User: My target is the small ribosomal subunit protein bS20 from Chloroflexota: MPKETTSAEKAARAAEKKRLRNKSIRSETKTHLTHVEKLIENKDIESAKQAAVVSISTLDRAAKKGAIHPNAASRRKSRLMKKVNKAAIAQANPTESGKMPRARRPKS

The starting design is a 77-residue minibinder: SSDAEIDRAKLEILSALMDYLRERYGEIAARRRAVAAAPGGSEDEIDDLDDLLEIYRESYDRLDRLYRKVSRRYAAQ

A model of the two together, with the target as the first chain:
């Protein structure tokens, strides 16, 4: 097991750990987006909506690496999920959104 | 037709994801500009933000290609 004995070796190990983490985030993001695209191609709209929620969660975790506040990220995710879920609820329960939804005007 | 309704639902899902990505990309870019402008700004933080911007941009471009494909099919119906 190599022991880092110099400042340069410690910095090189830290840089490699960061590189692997970034590669992992990119790969995980790609996997989730591929899943959404596959479900869309297969016309499985309800599963695609659920996979979209998972994709947003993956991207939010990646954004936390960039020091974005968790509360702000959570609020944006909630607004986007309400937009996606409202379309599904409108199909299943028209009384909740019998009128044109206000989805294009985000609450801020 | 039911094919048109399905394509509309696809566009709604893709649009929602793309809107989220665009909005988040803007926030990350603004953070990067602030860090780059600060005295003694961290090169490590800028590199991390650049990696993140690339992930979001690649994700947006990927979804945009599918969005355009579905949009052309929808317009043809």
């Amino acid at each position: 097991m190599p022991k880092e004995t110099t400042s340069a070796e410690k910095a090189a190990r830290a840089a490699e750990k960061k590189r692997l983490r970034n590669k992992s985030i990119r790969s995980e993001t790609k996997t989730h987006l591929t899943h959404v695209e596959k479900l869309i191609e297969n016309k499985d709209i309800e599963s695609a909506k659920q996979a979209a929620v998972v994709s947003i969660s993956t991207l939010d975790r990646a954004a936390k690496k960039g020091a974005i506040h968790p509360n702000a990220a959570s609020r944006r995710k909630s607004r986007l999920m309400k937009k996606v879920n409202k379309a599904a609820i409108a199909q299943a329960n028209p009384t909740e959104s019998g009128k044109m939804p206000r989805a294009r005007r985000p609450k801020s | 037709s039911s094919d048109a309704e399905i394509d509309r639902a696809k566009l709604e899902i893709l649009s929602a994801l793309m809107d989220y990505l665009r909005e988040r990309y803007g926030e990350i870019a603004a953070r990067r500009r602030a860090v780059a402008a600060a005295p003694g700004g961290s090169e490590d933080e800028i590199d991390d933000l650049d990696d993140l911007l690339e992930i979001y941009r690649e994700s947006y471009d990927r979804l945009d290609r599918l969005y355009r494909k579905v949009s052309r099919r929808y317009a043809a119906q």

Where does it sit?

Advisor: Two binder helices lie against a largely helical surface. The first runs from target Lys43 and Ile45 past Ile56 and Leu80 to Arg76. The second runs from target Lys18 past Arg26 and Leu33 to Glu37. Every structure and binding effect described here is computed rather than measured.

User: What happens if the binder takes arginine 24 to aspartate, glutamate 27 to glutamine and arginine 62 to glutamate?

Advisor: Predicted affinity falls sharply. Binder Arg24 had a salt bridge with target Asp60; the aspartate faces that residue with a like charge, though it pairs with target Arg76. Binder Gln27 gives up its position's bridge to Arg76, and Glu62 loses the links to target Lys30, Thr34 and Glu37. The pose shifts, and no single mutation can be blamed.

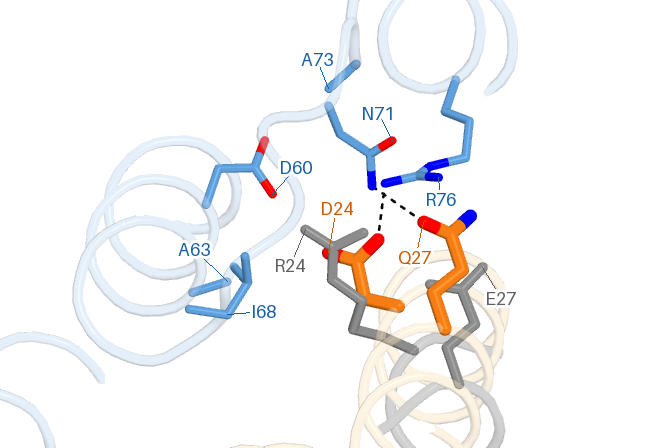
Arginine 24 to aspartate and glutamate 27 to glutamine near target Asp60 and Arg76, with old side chains gray, new ones orange and target residues blue. Throughout, dashed lines are the polar contacts of just the one model drawn; only those that persist from model to model count as bonds in the text.

User: And glutamate 23 to aspartate?

Advisor: Predicted affinity holds about level. Binder Glu23 only grazes target Arg76, and the shorter aspartate grazes Arg76 and Arg79. The pose moves, but keeping the charge at a lightly engaged position probably costs little. The starting sequence remains the working design.

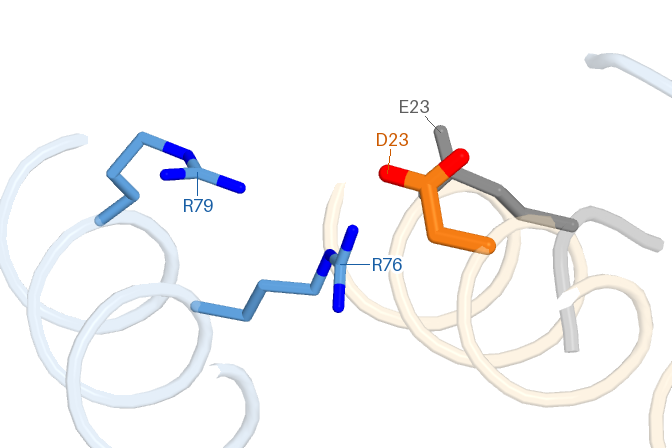
Glutamate 23 to aspartate beside target Arg76 and Arg79.

User: What about leucine 17 to tyrosine, isoleucine 55 to tyrosine and tyrosine 56 to isoleucine?

Advisor: There is a large fall in predicted affinity. Originally, binder Leu17 rests against target Ala52 and Ile56, binder Ile55 against target Ile25, Arg26 and Thr29, and binder Tyr56 hydrogen-bonds to the backbone of target Leu59. Isoleucine cannot make that bond, and the new rings may crowd their sites, but the mutant cannot be placed reliably enough to tell.

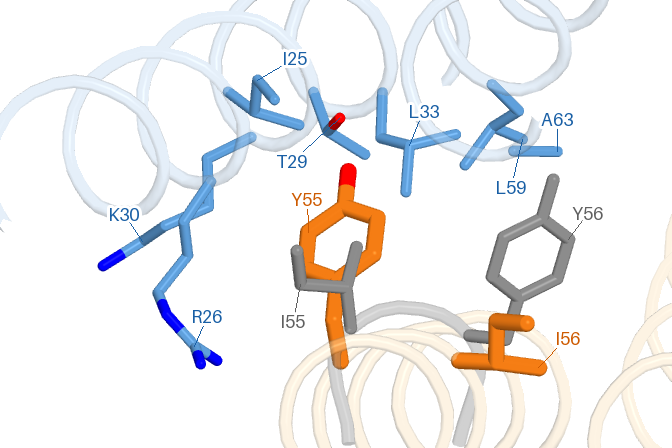
Isoleucine 55 to tyrosine and tyrosine 56 to isoleucine, laid onto the working design's pose near target Ile25, Thr29 and Leu59.

User: How do isoleucine 13 to lysine, glutamate 58 to glycine and arginine 62 to histidine fare?

Advisor: Predicted affinity again falls steeply. The original residues meet target Lys49, Arg26 and the Leu33 to Glu37 stretch, respectively, while the mutant's position is uncertain. Binder Lys13 might repel target Lys49, and glycine both removes the charge that paired with Arg26 and tends to destabilize helices.

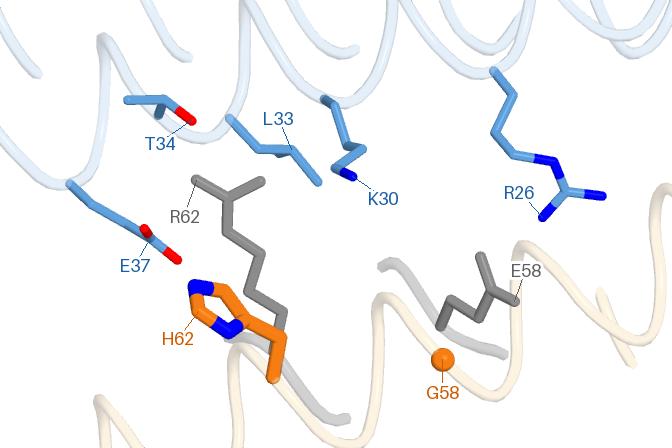
Arginine 62 to histidine and glutamate 58 to glycine, overlaid on the working design's pose by target Arg26, Leu33 and Glu37.

User: And lysine 10 to tyrosine, glutamate 27 to alanine and arginine 62 to tyrosine?

Advisor: For this mutant, predicted affinity falls. Binder Tyr10 trades a hydrogen bond to the target backbone at Ile40 for bonds at Leu39, Asp44 and Ile45. Binder Ala27 loses the bridge to target Arg76, and binder Tyr62 holds target Glu37 by a hydrogen bond instead of a salt bridge. The lost charge pairs may outweigh the gains.

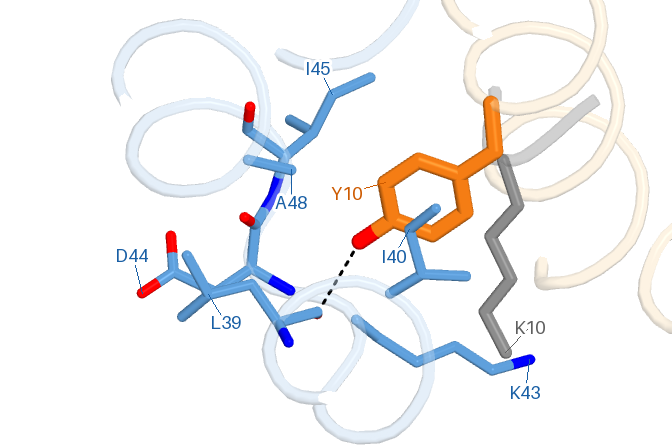
Lysine 10 to tyrosine among target Leu39, Ile40, Asp44 and Ile45.

User: What comes of glutamate 23 to proline, glutamate 54 to aspartate and leucine 66 to arginine?

Advisor: Predicted affinity falls a long way. Binder Pro23 gains contact with target Arg76, and Asp54 keeps the bridge to target Arg26. Binder Arg66 leaves target Ile40 to pair with Glu41, and the pose shifts. Proline inside a helix and the lost hydrophobic contact are both plausible causes.

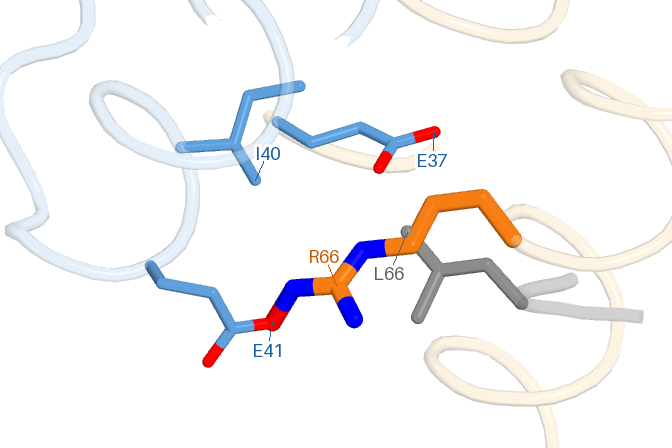
Leucine 66 to arginine next to target Glu37, Ile40 and Glu41.

User: Suppose it is leucine 49 to phenylalanine, glutamate 54 to arginine and arginine 62 to phenylalanine?

Advisor: The result is much lower predicted affinity. Binder Phe49 reaches target Ile68, where leucine only brushed Gly66. Binder Arg54 turns a salt bridge with target Arg26 into a like-charge encounter, and Phe62 lies against target Leu33 and Glu37 without arginine's polar bonds. Repulsion is a reasonable suspect, though it is not isolated.

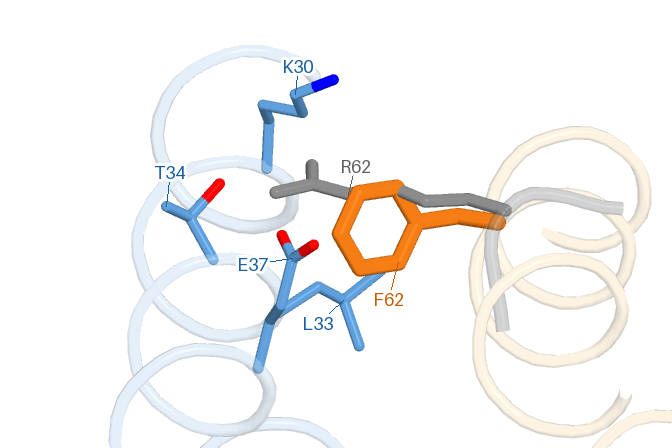
Arginine 62 to phenylalanine by target Leu33 and Glu37.

User: What about glutamate 27 to tryptophan, leucine 49 to asparagine and arginine 62 to glutamine?

Advisor: Predicted affinity falls heavily. The binder loses the charges that paired with target Arg76 and Glu37, along with a hydrophobic side chain near target Gly66. No dependable arrangement emerges, so the new contacts are unknown.

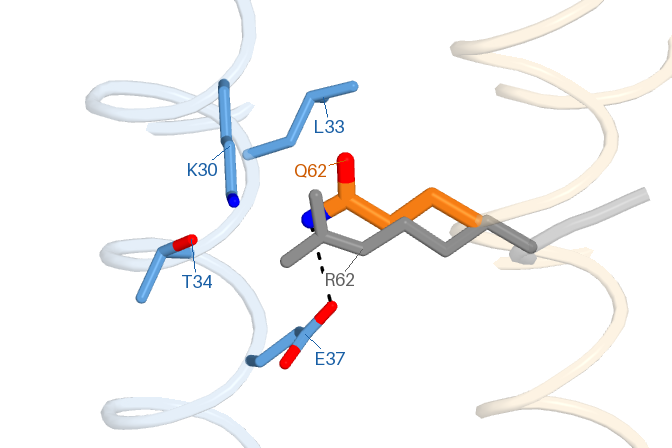
Arginine 62 to glutamine near target Lys30, Leu33, Thr34 and Glu37.

User: And isoleucine 6 to glutamate, tyrosine 20 to isoleucine and glutamate 54 to tryptophan?

Advisor: These bring a steep fall in predicted affinity. Binder Tyr20 normally nestles among target Ile56, Leu59 and Leu80 while hydrogen-bonding to Asp60; isoleucine has neither its reach nor its hydroxyl. The other mutations put a charge beside target Ile45 and remove a partner of target Arg26. Without a trustworthy pose, any of them could be responsible.

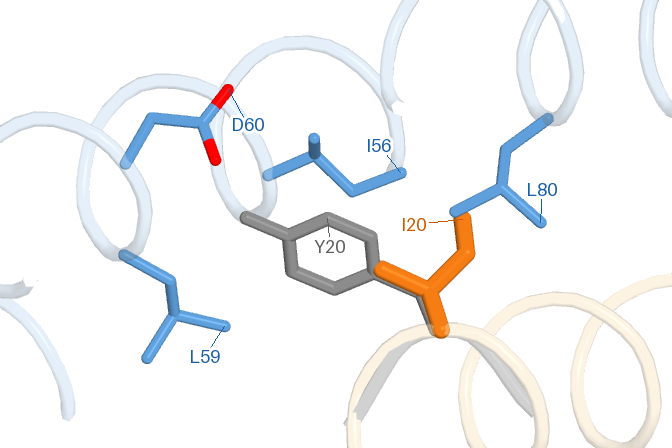
Tyrosine 20 to isoleucine, laid onto the working design's pose among target Ile56, Leu59, Asp60 and Leu80.

User: What does arginine 24 to asparagine do?

Advisor: Predicted affinity rises, and this mutant becomes the working design. Binder Arg24 paired with target Asp60 and touched Ile68 and Ala73, but it also sat close to the positive target Arg76. Asparagine gives up those contacts and hydrogen-bonds to Arg76. A small neutral side chain seems to suit a spot between opposite charges, where arginine or aspartate would each repel one neighbor. Farther away, binder Glu5 and Ile6 gain contact with target Pro94 and Gln91.

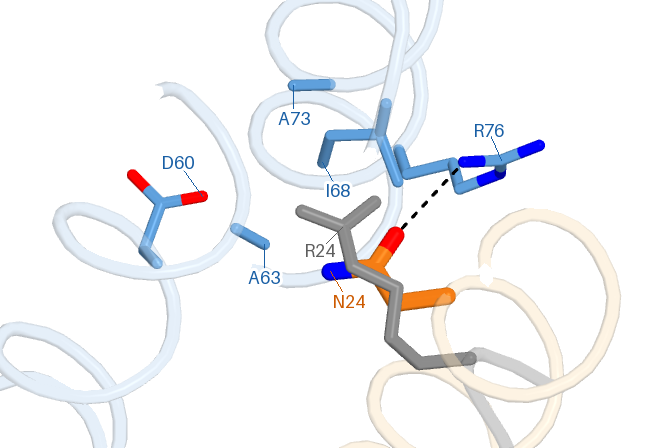
Arginine 24 to asparagine near target Asp60, Ile68 and Arg76.

User: From there, what about glutamate 5 to leucine, glutamate 23 to arginine and asparagine 24 to tyrosine?

Advisor: Predicted affinity falls far below the working design's. Binder Glu23 now bridges to target Arg79, and arginine puts a like charge there instead. Binder Tyr24 leans on target Ile68, Ala73 and Arg76 but loses asparagine's hydrogen bond. The pose shifts, with binder Leu5 meeting target Gln91 rather than Pro94. The added packing apparently fails to repay the polar losses.

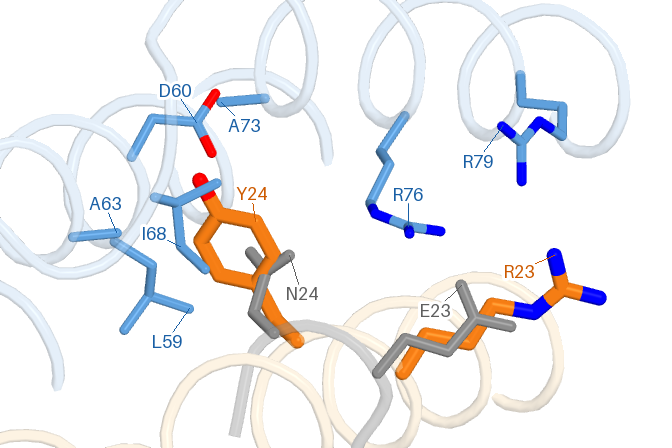
Asparagine 24 to tyrosine and glutamate 23 to arginine by target Ile68, Arg76 and Arg79.

User: And isoleucine 55 to methionine?

Advisor: This mutation lowers predicted affinity. Both side chains touch target Ile25 and Arg26, but methionine meets target Thr29 in place of Leu59, and distant contacts with target Gln91 and Pro94 disappear. The branched, less flexible isoleucine probably fits this patch better.

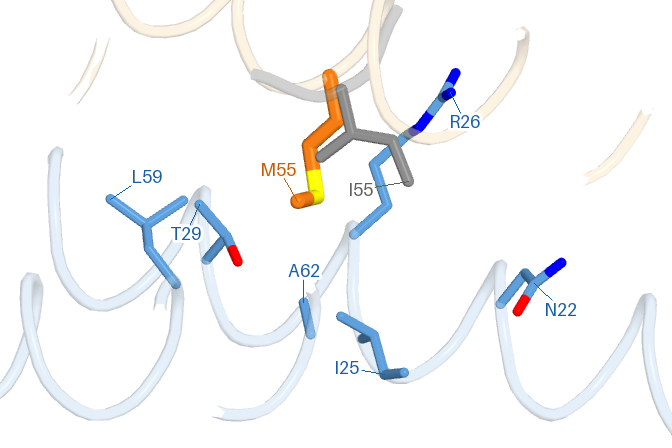
Isoleucine 55 to methionine among target Ile25, Arg26, Thr29 and Leu59.

User: How about glutamate 27 to isoleucine, glutamate 54 to aspartate and arginine 62 to alanine?

Advisor: Predicted affinity falls sharply. Binder Glu27 had a salt bridge with target Arg76 and a hydrogen bond to the backbone of His69, and isoleucine makes neither. Binder Asp54 and Ala62 only skim target Arg26 and Leu33. Contacts thin at all three sites, which likely explains the loss.

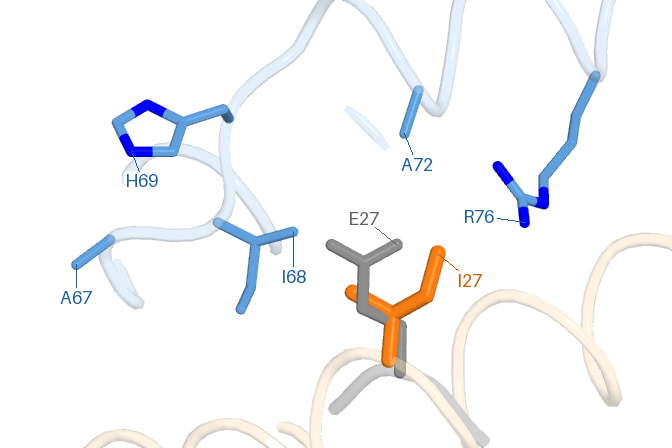
Glutamate 27 to isoleucine beside target Ile68, His69 and Arg76.

User: What about lysine 10 to leucine, aspartate 19 to glutamate and arginine 62 to phenylalanine?

Advisor: Predicted affinity rises, so all three join Asn24 in the working design. Binder Leu10 stays against target Ile40 and Ile45 without lysine's hydrogen bonds to the backbone. Binder Phe62 covers target Leu33 and Glu37, dropping arginine's polar links, and Glu19 loses the bridge to target Lys83. Binder Asp7 gains one to target Lys43.

Nonpolar side chains on nonpolar patches may be the benefit, but none can take the credit alone. Since Phe62 also appears in an earlier, much poorer mutant, its accompanying mutations seem to matter.

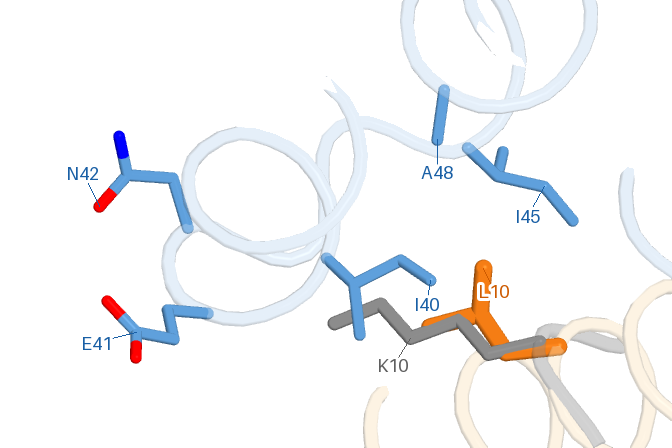
Lysine 10 to leucine next to target Ile40, Asn42 and Ile45.

User: What happens with glutamate 54 to alanine?

Advisor: Predicted affinity is essentially unchanged, and the working design keeps Glu54. Alanine loses the salt bridge to target Arg26, while binder Glu19 picks one up with target Lys83. The lost bridge looks dispensable, perhaps because of that compensation or because binder Glu58 also pairs with Arg26.

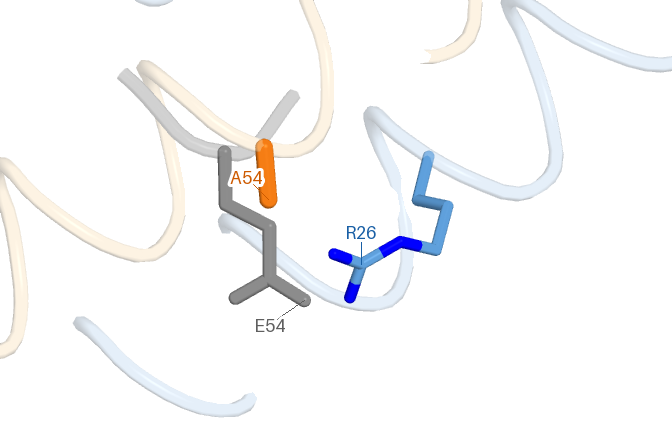
Glutamate 54 to alanine beside target Arg26.

User: And phenylalanine 62 to histidine?

Advisor: There is little change in predicted affinity, so Phe62 stays. Histidine still rests on target Leu33 but loses Glu37, suggesting that a ring against Leu33 is enough in this design.

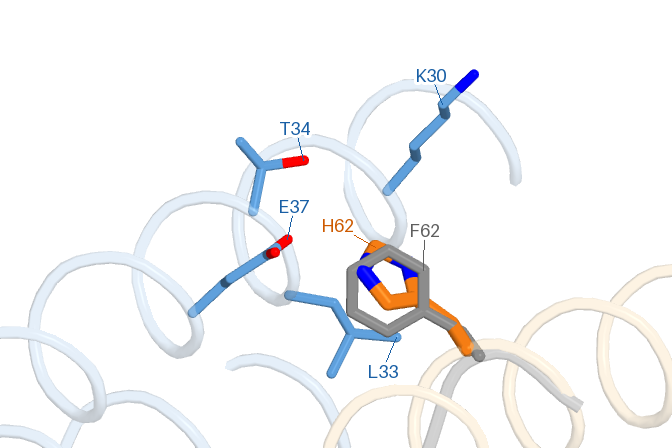
Phenylalanine 62 to histidine near target Leu33 and Glu37.

User: Which design comes out best overall?

Advisor: The one carrying lysine 10 to leucine, aspartate 19 to glutamate, arginine 24 to asparagine and arginine 62 to phenylalanine, with predicted affinity far above the start's: SSDAEIDRALLEILSALMEYLRENYGEIAARRRAVAAAPGGSEDEIDDLDDLLEIYRESYDFLDRLYRKVSRRYAAQ

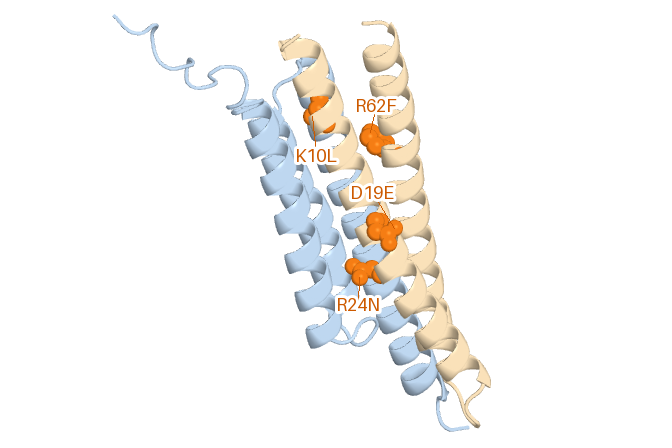
The whole final complex, with the target pale blue, the binder pale orange and side chains that differ from the start as orange spheres.

User: What does this target want from a binder?

Advisor: The predictions favor a hydrophobic face on both helices. On the first, binder Leu10, Ile13 and Leu14 cover the target's Ile40 and Ile45 patch, while binder Leu17 and Tyr20 meet target Ile56 and Leu80, with the hydroxyl reaching Asp60. On the second, binder position 55 prefers isoleucine to methionine, and either phenylalanine or histidine at 62 suits target Leu33.

Around that face, they favor a small, neutral hydrogen-bonding residue at binder position 24, and they retain acids opposite the target's basic residues: binder Glu23, Glu27, Asp48 and Glu58 face target Arg79, Arg76, Lys18 and Arg26, respectively. Binder Glu54 appears optional.

They disfavor positive charges beside those target arginines, proline or glycine within the helices, bulky rings at binder positions 17 and 55, and losing binder Tyr20 or Glu27. Most of those warnings rest on combined mutations, so they are less certain than the single-mutation preferences at 24 and 55.